# Reading a nanobody interface on a nucleotidyltransferase

An arginine projects from a helix of the target, a nucleotidyltransferase, offering a binder both a positive charge and a long side chain to rest against. Nearby lie a lysine and a patch of leucine and isoleucine.

The target sequence is: MSRDYRLYLEDIQISCRKLLRYAENLDFDLFASDEVFHDAVVYNLVVLGEAAKQVPPHIRKRYPEVQWRKIAGLRDISVHRYFSLDEEIIWDILQNEVRPLLDKLDQIMDEEEND

The binder, a nanobody, starts as: EVQLVESGGGVVQPGRSLRLSCAASGFTFSSYLMHWVRQAPGKGLEWIGNIDDEGDTYYNPSLKSLVTISRDDSTNTLYLQMNSLRAEDTAIYYCARASEGSDNYYGPPEDNASWGKGTLVTVSS

Modelled complex:
């Protein structure tokens, strides 16, 4: 039985740090045109979502400031027949969602260390 | 049994604000991810954004400064607030309920979502 939820929180932090490093010195055109880089970003978003799914409910309830369900939904980013927004959405997440999440996780990990 | 009825459309002048409503029935409204989508004349569907059962929103990046989505679970009503309307905002506006168990919070509704009939907004001077 895995009882150390901190490993899942650490996995989220690691994926966030990788994503932020990948985002350095990039613009949208480079992100959209480099297939290997695009796949690395998508892979880390999926890993991030899977790790969030593994965080126990009592921890998610303790820290409601984290949008746990939305983060977990990254696991299931899907193709939409009627919409062509995947690259824009992924780019928006990379630019605007990852840093705030990492900051919240860092604060949570500090609080859990003092318990 | 699922019913979604949009209202609040009509003719508005450019620069004005408008709030659309979507009345929901036939399901537990408070438990579902809800979306707004629009379709301008002669164009494809454009996803506006969503709001989950906890009240958290995500918007189409090109529209996020222009719109606000909210919900009132006590009246089973979804809202779309639009500000500084322009002629290009002329469209039929639809609300949609995500399929049960959907985890796609960072994007448009899935193919099997439930849709309302839409309400027409015409922005004209």
């Amino acid at each position: 039985m895995s009882r150390d939820y901190r490993l899942y929180l650490e996995d989220i932090q690691i994926s966030c740090r990788k994503l932020l490093r990948y985002a350095e010195n990039l613009d949208f055109d480079l992100f959209a045109s480099d297939e290997v880089f695009h796949d690395a970003v998508v892979y880390n978003l999926v890993v991030l979502g899977e790790a969030a799914k593994q965080v126990p409910p009592h921890i998610r309830k303790r820290y409601p400031e984290v949008q746990w369900r939305k983060i977990a939904g990254l696991r299931d980013i899907s193709v939409h027949r009627y919409f062509s927004l995947d690259e824009e959405i992924i780019w928006d997440i990379l630019q605007n969602e990852v840093r705030p999440l990492l900051d919240k996780l860092d604060q949570i990990m500090d609080e859990e260390e003092n318990d | 049994e699922v019913q979604l009825v949009e209202s609040g459309g009509g003719v508005v002048q450019p620069g004005r604000s408008l709030r659309l409503s979507c009345a929901a029935s036939g399901f537990t409204f408070s438990s579902y991810l809800m979306h707004w989508v629009r379709q301008a004349p002669g164009k494809g569907l454009e996803w506006i954004g969503n709001i989950d059962d906890e009240g958290d929103t995500y918007y189409n990046p090109s529209l996020k400064s222009l719109v606000t989505i909210s919900r009132d679970d006590s009246t089973n009503t979804l809202y779309l607030q639009m500000n500084s309307l322009r002629a290009e905002d002329t469209a039929i506006y639809y609300c949609a309920r995500a399929s049960e168990g959907s985890d796609n919070y960072y994007g448009p509704p899935e193919d099997n979502a439930s849709w309302g009939k839409g309400t027409l907004v015409t922005v004209s001077s």

Numbering is sequential along each chain, not by an antibody scheme, and that target arginine is R69. Structures and outcomes alike are computed rather than measured, reflecting a model's assessment of the interface. Each variant is made from, and compared with, the best design so far, called the parent sequence.

## 1. Y58L

The binder's Y58, in CDR2, packs against target I89 and hydrogen-bonds to target D92, so what does Y58L do? Predicted affinity decreases. No reliable pose emerges, but leucine lacks both ring and hydroxyl, and hydrophobicity alone may be insufficient here.

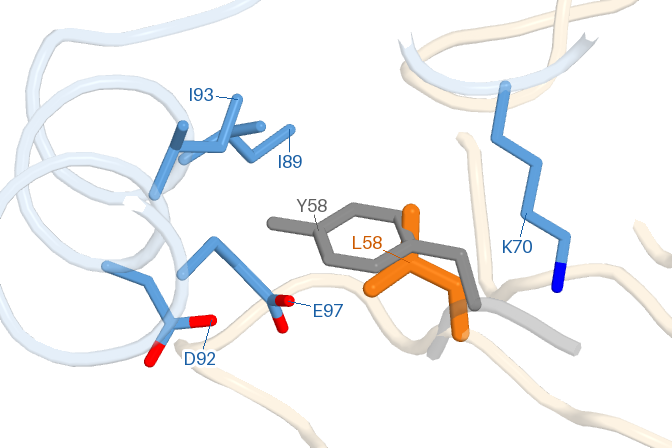
Y58L is shown with the old side chain in gray, the new in orange, and target K70, I89, D92, I93 and E97 in blue. These views use one predicted model apiece and draw its polar contacts as dashes; the discussion ignores those that don't recur across predictions.

## 2. Y58E

What if Y58E puts an acid where the tyrosine meets target I89 and D92? The variant is expected to be a weaker binder. Its placement is uncertain, though a carboxylate plausibly sits poorly beside an isoleucine and another acid.

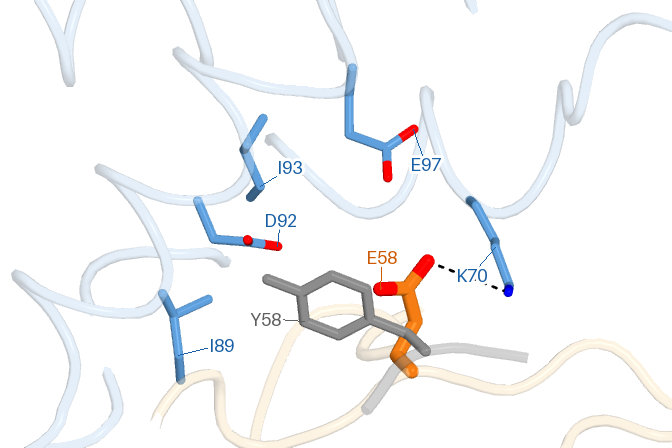
Y58E appears with target K70, I89, D92, I93 and E97.

## 3. D56S and Y105K

In CDR2, D56 hydrogen-bonds to target Q67 and touches K70, while Y105 in CDR3 rests on target R69 and K70. How do D56S and Y105K fare together?

They are predicted to destabilize the complex. S56 only grazes Q67, and K105 keeps K70 but loses R69, although binder Y106 gains target I77. The lost hydrogen bond or the added positive charge near basic residues could be responsible.

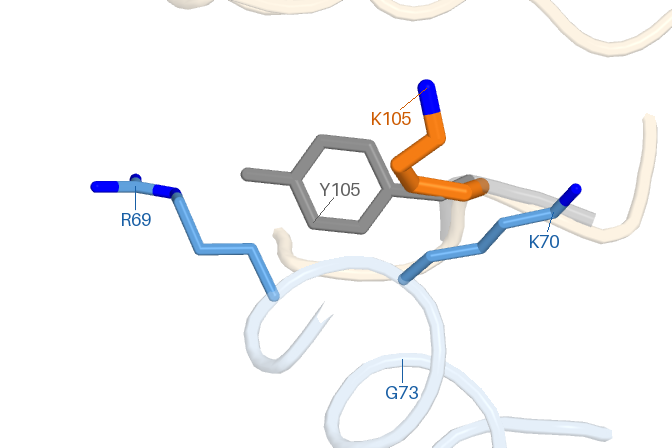
Y105K is drawn beside target R69, K70 and G73.

## 4. D56G and G107K

D56G removes the side chain that meets target Q67 and K70, and G107K enlarges a CDR3 glycine that just brushes target I89. What follows?

The variant is predicted to bind more weakly. G56 holds no lasting contact, while K107 hydrogen-bonds to the backbone of target D76. Despite new packing on target R69, K70 and G73, framework L45 and W47 leave target F83, and binder D103 loses its salt bridge to target K53. These losses may outweigh the gains.

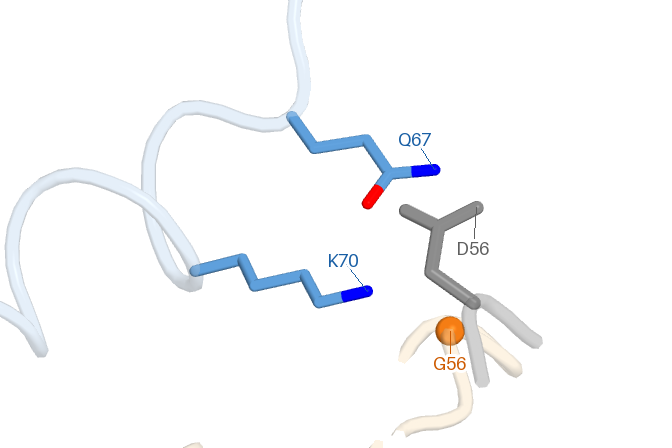
D56G is shown with target Q67 and K70.

## 5. Y58F

Binder Y58 offers packing to target I89 and a hydrogen bond to D92. What happens when Y58F removes only the hydroxyl?

Predicted affinity is essentially unchanged, and the parent sequence stays. F58 lies against target I89 and I93, while binder N104 loses its hydrogen bond to target H80. The bond to D92 seems dispensable, perhaps because wider packing compensates.

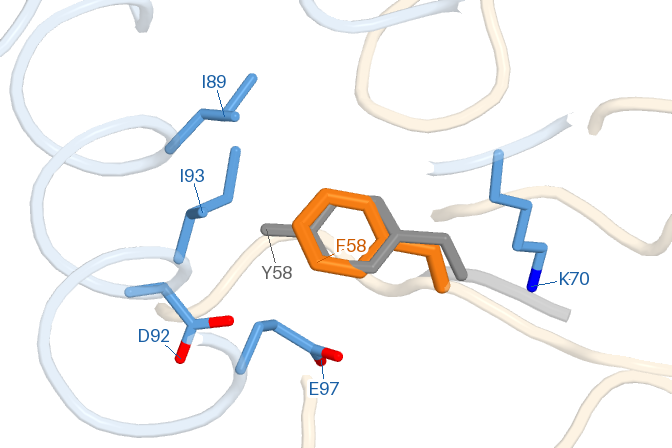
Y58F sits among target K70, I89, D92, I93 and E97.

## 6. E54W and Y58W

In CDR2, E54 forms a salt bridge with target R69, and Y58 meets target I89 and D92. What comes of two tryptophans, E54W and Y58W?

The variant is far less likely to bind, by the model, and has no dependable pose. Excess bulk is a possible cause, though this pair cannot show which position matters.

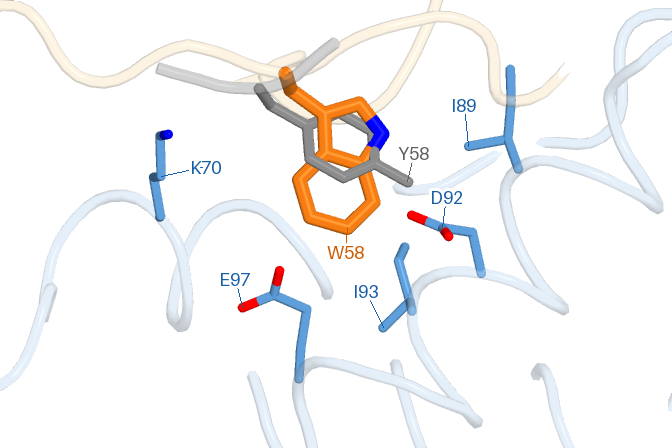
Y58W is pictured with target K70, I89, D92, I93 and E97.

## 7. E54V and N104S

Suppose E54V removes that salt bridge to target R69, while N104S shortens a CDR3 residue hydrogen-bonded to target H80. Which way does the prediction move?

Predicted affinity increases, and this variant becomes the parent sequence. Neither V54 nor S104 touches the target consistently, so the contacts do not explain the gain. Binder D53 also pairs with R69, which may make the acid at 54 expendable.

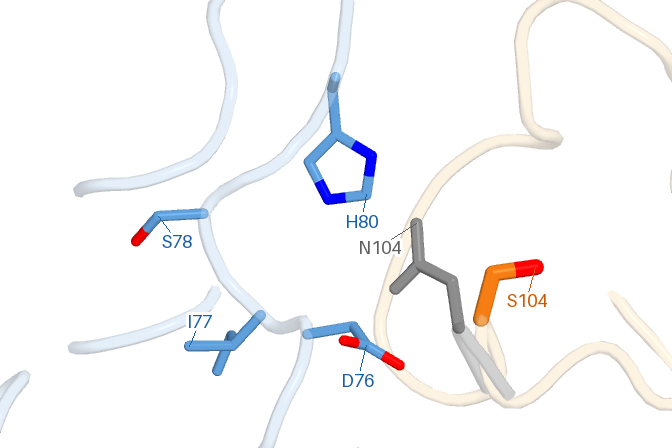
N104S appears beside target D76, I77, S78 and H80.

## 8. D56Y and Y106G

Binder D56 still bonds to target Q67, and Y106 in CDR3 nestles among target K70, L74, I77, I93 and E97. What do D56Y and Y106G do?

They are predicted to destabilize the complex greatly, and the model cannot place the nanobody reliably. Glycine probably leaves the hydrophobic patch uncovered, although D56Y may contribute.

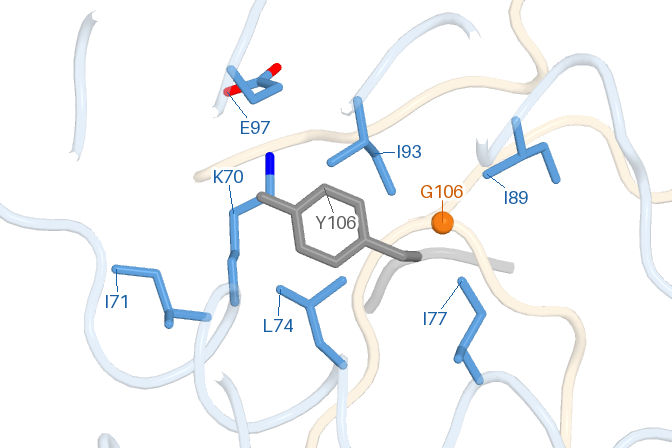
Y106G is drawn with target K70, I71, L74, I77, I89, I93 and E97.

## 9. Y58W

How does Y58W fare alone, replacing the tyrosine that meets target I89 and D92? A much weaker binder is expected, with no trustworthy pose. Aromatic character is apparently insufficient, and the larger indole may not fit where a single ring does.

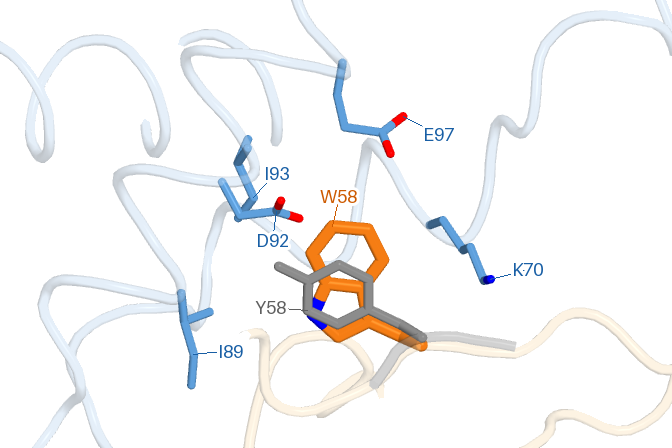
Y58W is shown near target K70, I89, D92, I93 and E97.

## 10. T57D and G107S

T57 in CDR2 makes a backbone hydrogen bond to target K70, and binder G107 lightly touches target H80 and I89. What is the effect of T57D with G107S?

Binding is predicted to be weaker. D57 only skims K70, S107 only skims H80, and binder Y105 loses its hydrogen bond and packing with target R69. Either mutation might alter the shape of its loop.

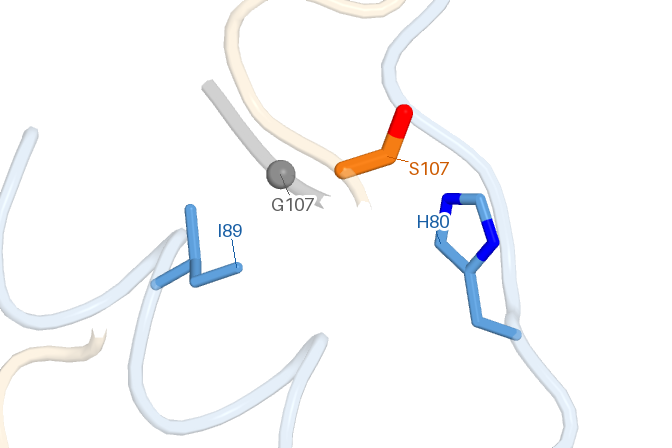
G107S appears with target H80 and I89.

## 11. Y58L and D111S

What if Y58L, at the contact with target I89 and D92, comes with D111S, at a CDR3 residue that scarcely reaches target R81 and Y82?

Predicted affinity decreases. L58 keeps I89, S111 has no stable partner, and the nanobody shifts. Binder D53 loses its salt bridge to target R69, binder T57 loses its bond to target K70, and binder E110 approaches the like-charged target D76. New packing on target L85 and G73 apparently cannot compensate.

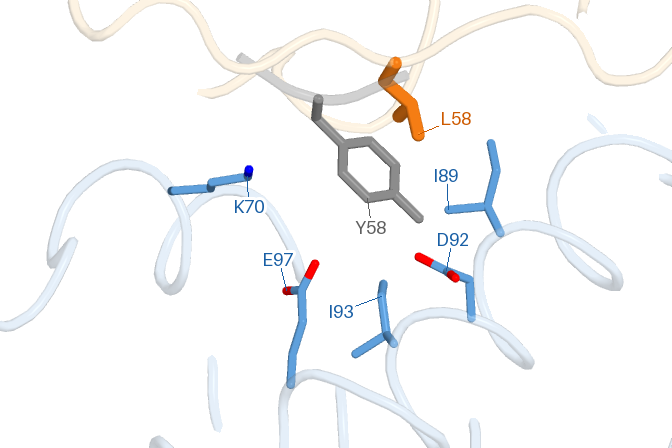
Y58L is pictured among target K70, I89, D92, I93 and E97.

## 12. P108L

P108 in CDR3 rests against target H80 and F83. What does P108L bring?

The variant is predicted to bind more tightly and becomes the parent sequence. L108 itself makes no persistent contact, but binder Y106 gains target G73 and I89 and trades packing on K70 for a hydrogen bond to its backbone. Hydrogen bonds from binder D56 and Y105 to target Q67 and R69 disappear. Removing proline's constraint may let the loop seat Y106 better.

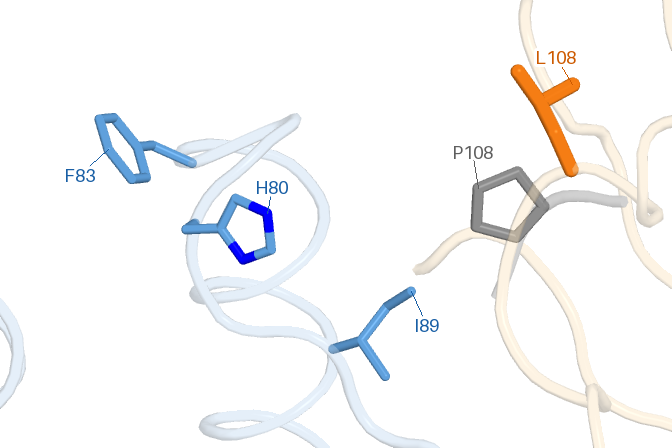
P108L is drawn beside target H80, F83 and I89.

## 13. Y58M

Binder Y58 now packs against target K70 and I89 while bonding to D92. How does the flexible side chain of Y58M compare?

Predicted affinity decreases sharply. M58 retains only K70, which binder Y106 also packs against again. Methionine seems unable to span the lysine and the hydrophobic patch as a flat ring does.

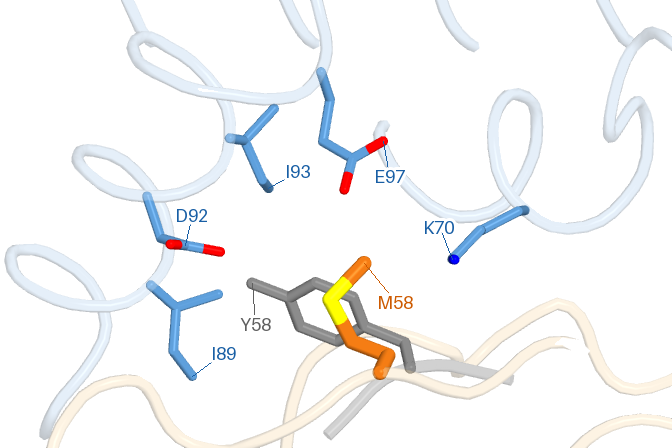
Y58M appears with target K70, I89, D92, I93 and E97.

## 14. D103E and Y106R

D103 in CDR3 pairs with target K53 and lies near the acidic D76, while binder Y106 bonds to the target's K70 backbone and covers G73, L74, I77, I89 and I93. What follows from D103E and Y106R?

By the model, the variant is much less likely to bind, and its pose is unresolved. Burying arginine's charge among nonpolar residues is a likely cost, but it cannot be separated from the effect of D103E.

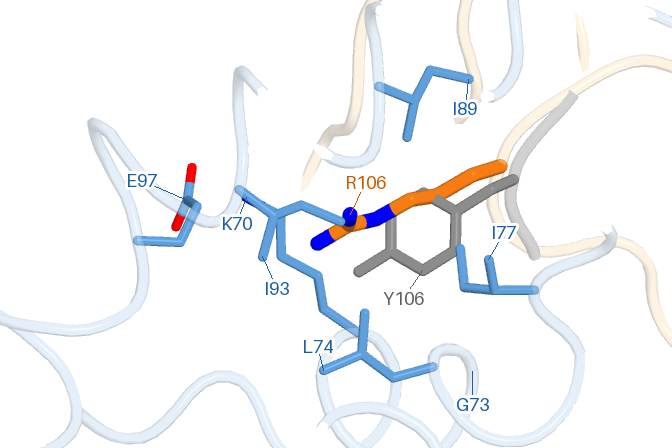
Y106R is laid onto the parent sequence's pose, with target K70, G73, L74, I77, I89, I93 and E97.

## 15. Y105D

Binder Y105 lies against target R69 and K70, both positively charged. What happens when Y105D offers them an acid?

The mutation is predicted to destabilize the complex severely, leaving no credible pose. These long basic side chains may favor a broad ring to pack against, which a short aspartate cannot supply despite its complementary charge.

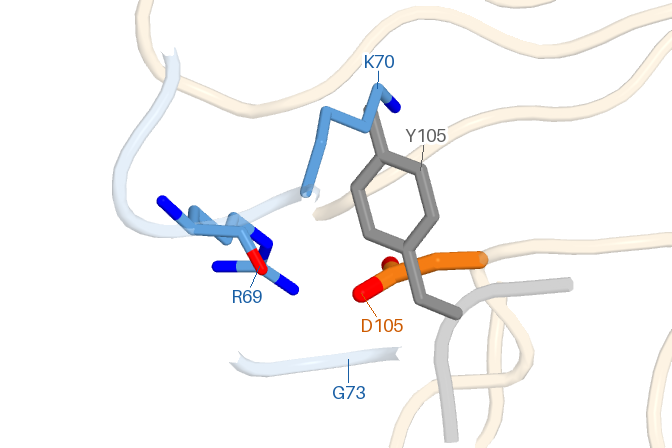
Y105D is shown beside target R69, K70 and G73.

## 16. T57D and Y106L

Binder T57 now only brushes target K70, whereas Y106 bonds to that residue's backbone and covers the hydrophobic patch. Where do T57D and Y106L lead?

The variant is expected to be a far weaker binder. D57 has no regular contact. L106 keeps target L74, I77, I89 and I93 but loses G73 and the hydrogen bond. Tyrosine's reach and hydroxyl may matter, although T57D also appears in an earlier setback.

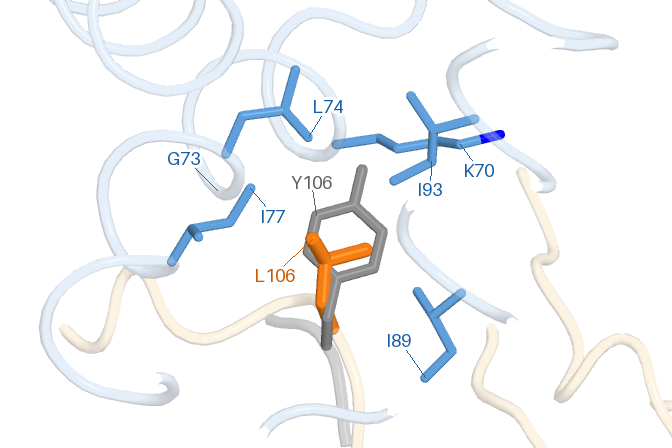
Y106L sits among target K70, G73, L74, I77, I89 and I93.

## 17. L33F

L33 in CDR1 makes only glancing contact with target R69, so what does the larger ring of L33F do? Predicted affinity decreases. F33 does pack against R69, so the contacts leave this result unexplained.

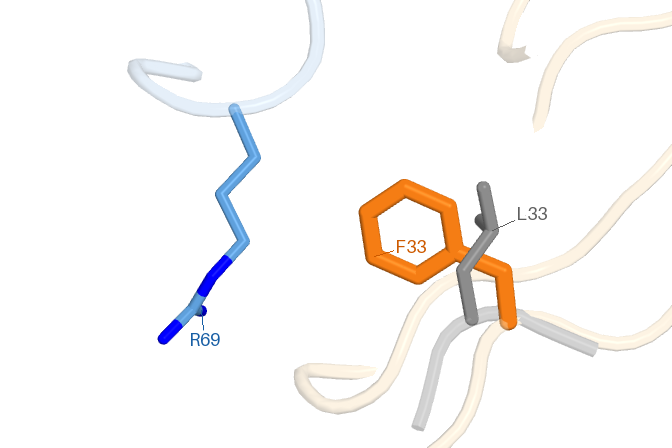
L33F is drawn with target R69.

## 18. Y58F and S104N

Y58F removes the hydroxyl from the tyrosine meeting target K70, I89 and D92, and S104N restores asparagine where serine grazes target D76. How does the pair fare?

It is predicted to stabilize the complex, and both mutations enter the parent sequence. F58 packs against target K70, I89 and I93, while N104 has no consistent partner. Binder D103 leaves the like-charged target D76 and pairs with R69, and binder D56 and Y106 regain a bond to target Q67 and packing on K70, respectively. Since Y58F alone is neutral in the starting design, the gain may depend on N104 or the intervening mutations.

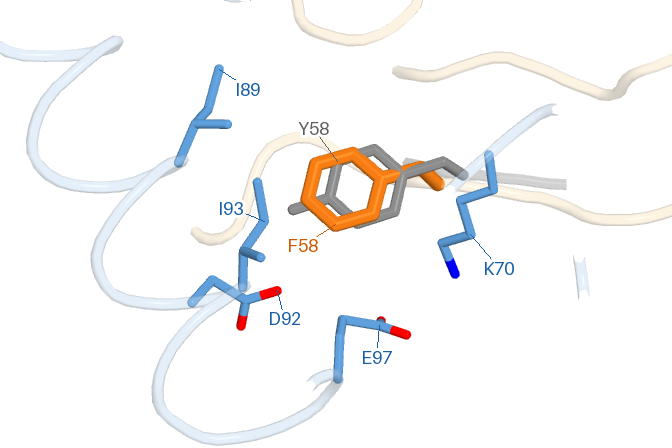
Y58F appears among target K70, I89, D92, I93 and E97.

## 19. D53Y and F58R

In CDR2, D53 forms a salt bridge with target R69, and F58 covers target K70, I89 and I93. What do D53Y and F58R produce?

The variant is predicted to bind far more weakly, with no settled pose. Losing the charge pair, placing arginine between a lysine and isoleucines, or both could account for this.

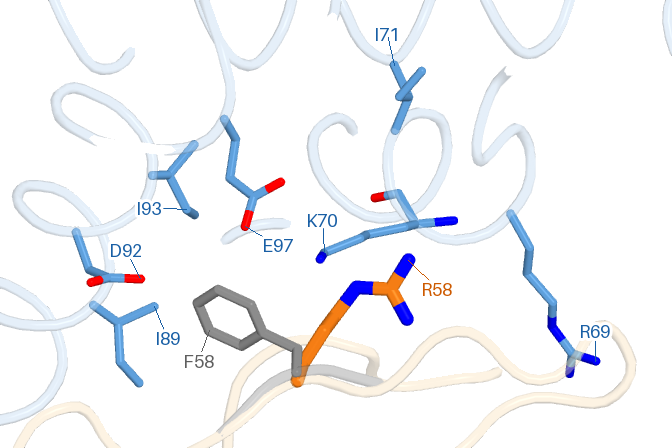
F58R is laid onto the parent sequence's pose, with target R69, K70, I71, I89, D92, I93 and E97.

## What does this target want from a binder?

The best design is variant 18, which differs from the start by E54V, Y58F and P108L and is predicted to bind far more tightly, with a confidently modelled interface.

Its sequence is: EVQLVESGGGVVQPGRSLRLSCAASGFTFSSYLMHWVRQAPGKGLEWIGNIDDVGDTFYNPSLKSLVTISRDDSTNTLYLQMNSLRAEDTAIYYCARASEGSDNYYGLPEDNASWGKGTLVTVSS

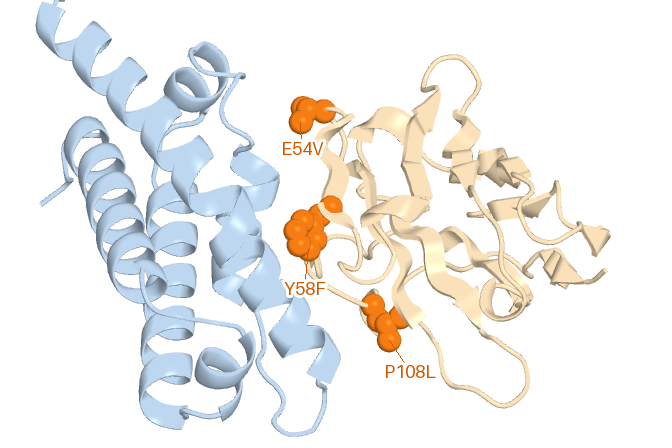
The whole final complex shows the target in pale blue, the binder in pale orange, and side chains that differ from the start as orange spheres.

The predictions favor an interface carried by aromatic binder residues. Position 58 suits phenylalanine or tyrosine against target K70 and I89, with phenylalanine also reaching I93. Y105 rests on target R69 and K70. Y106 covers target G73, L74, I89 and I93 and bonds to the K70 backbone, though its replacements are tested only alongside other mutations.

Polar contacts surround these rings in the model. Binder D53 and D103 pair with target R69, binder D56 and T57 bond to target Q67 and K70, and framework K64 pairs with target D92. Framework W47 and P61 add packing on target I89. Leucine is favored over proline at binder position 108, perhaps through loop shape, and position 54 needs no acid.

The predictions disfavor leucine, methionine, tryptophan or a charge at 58, aspartate at 105, phenylalanine at 33, and the variants that give up Y106. Here, a new contact or an opposite charge appears to count for less than well-seated rings.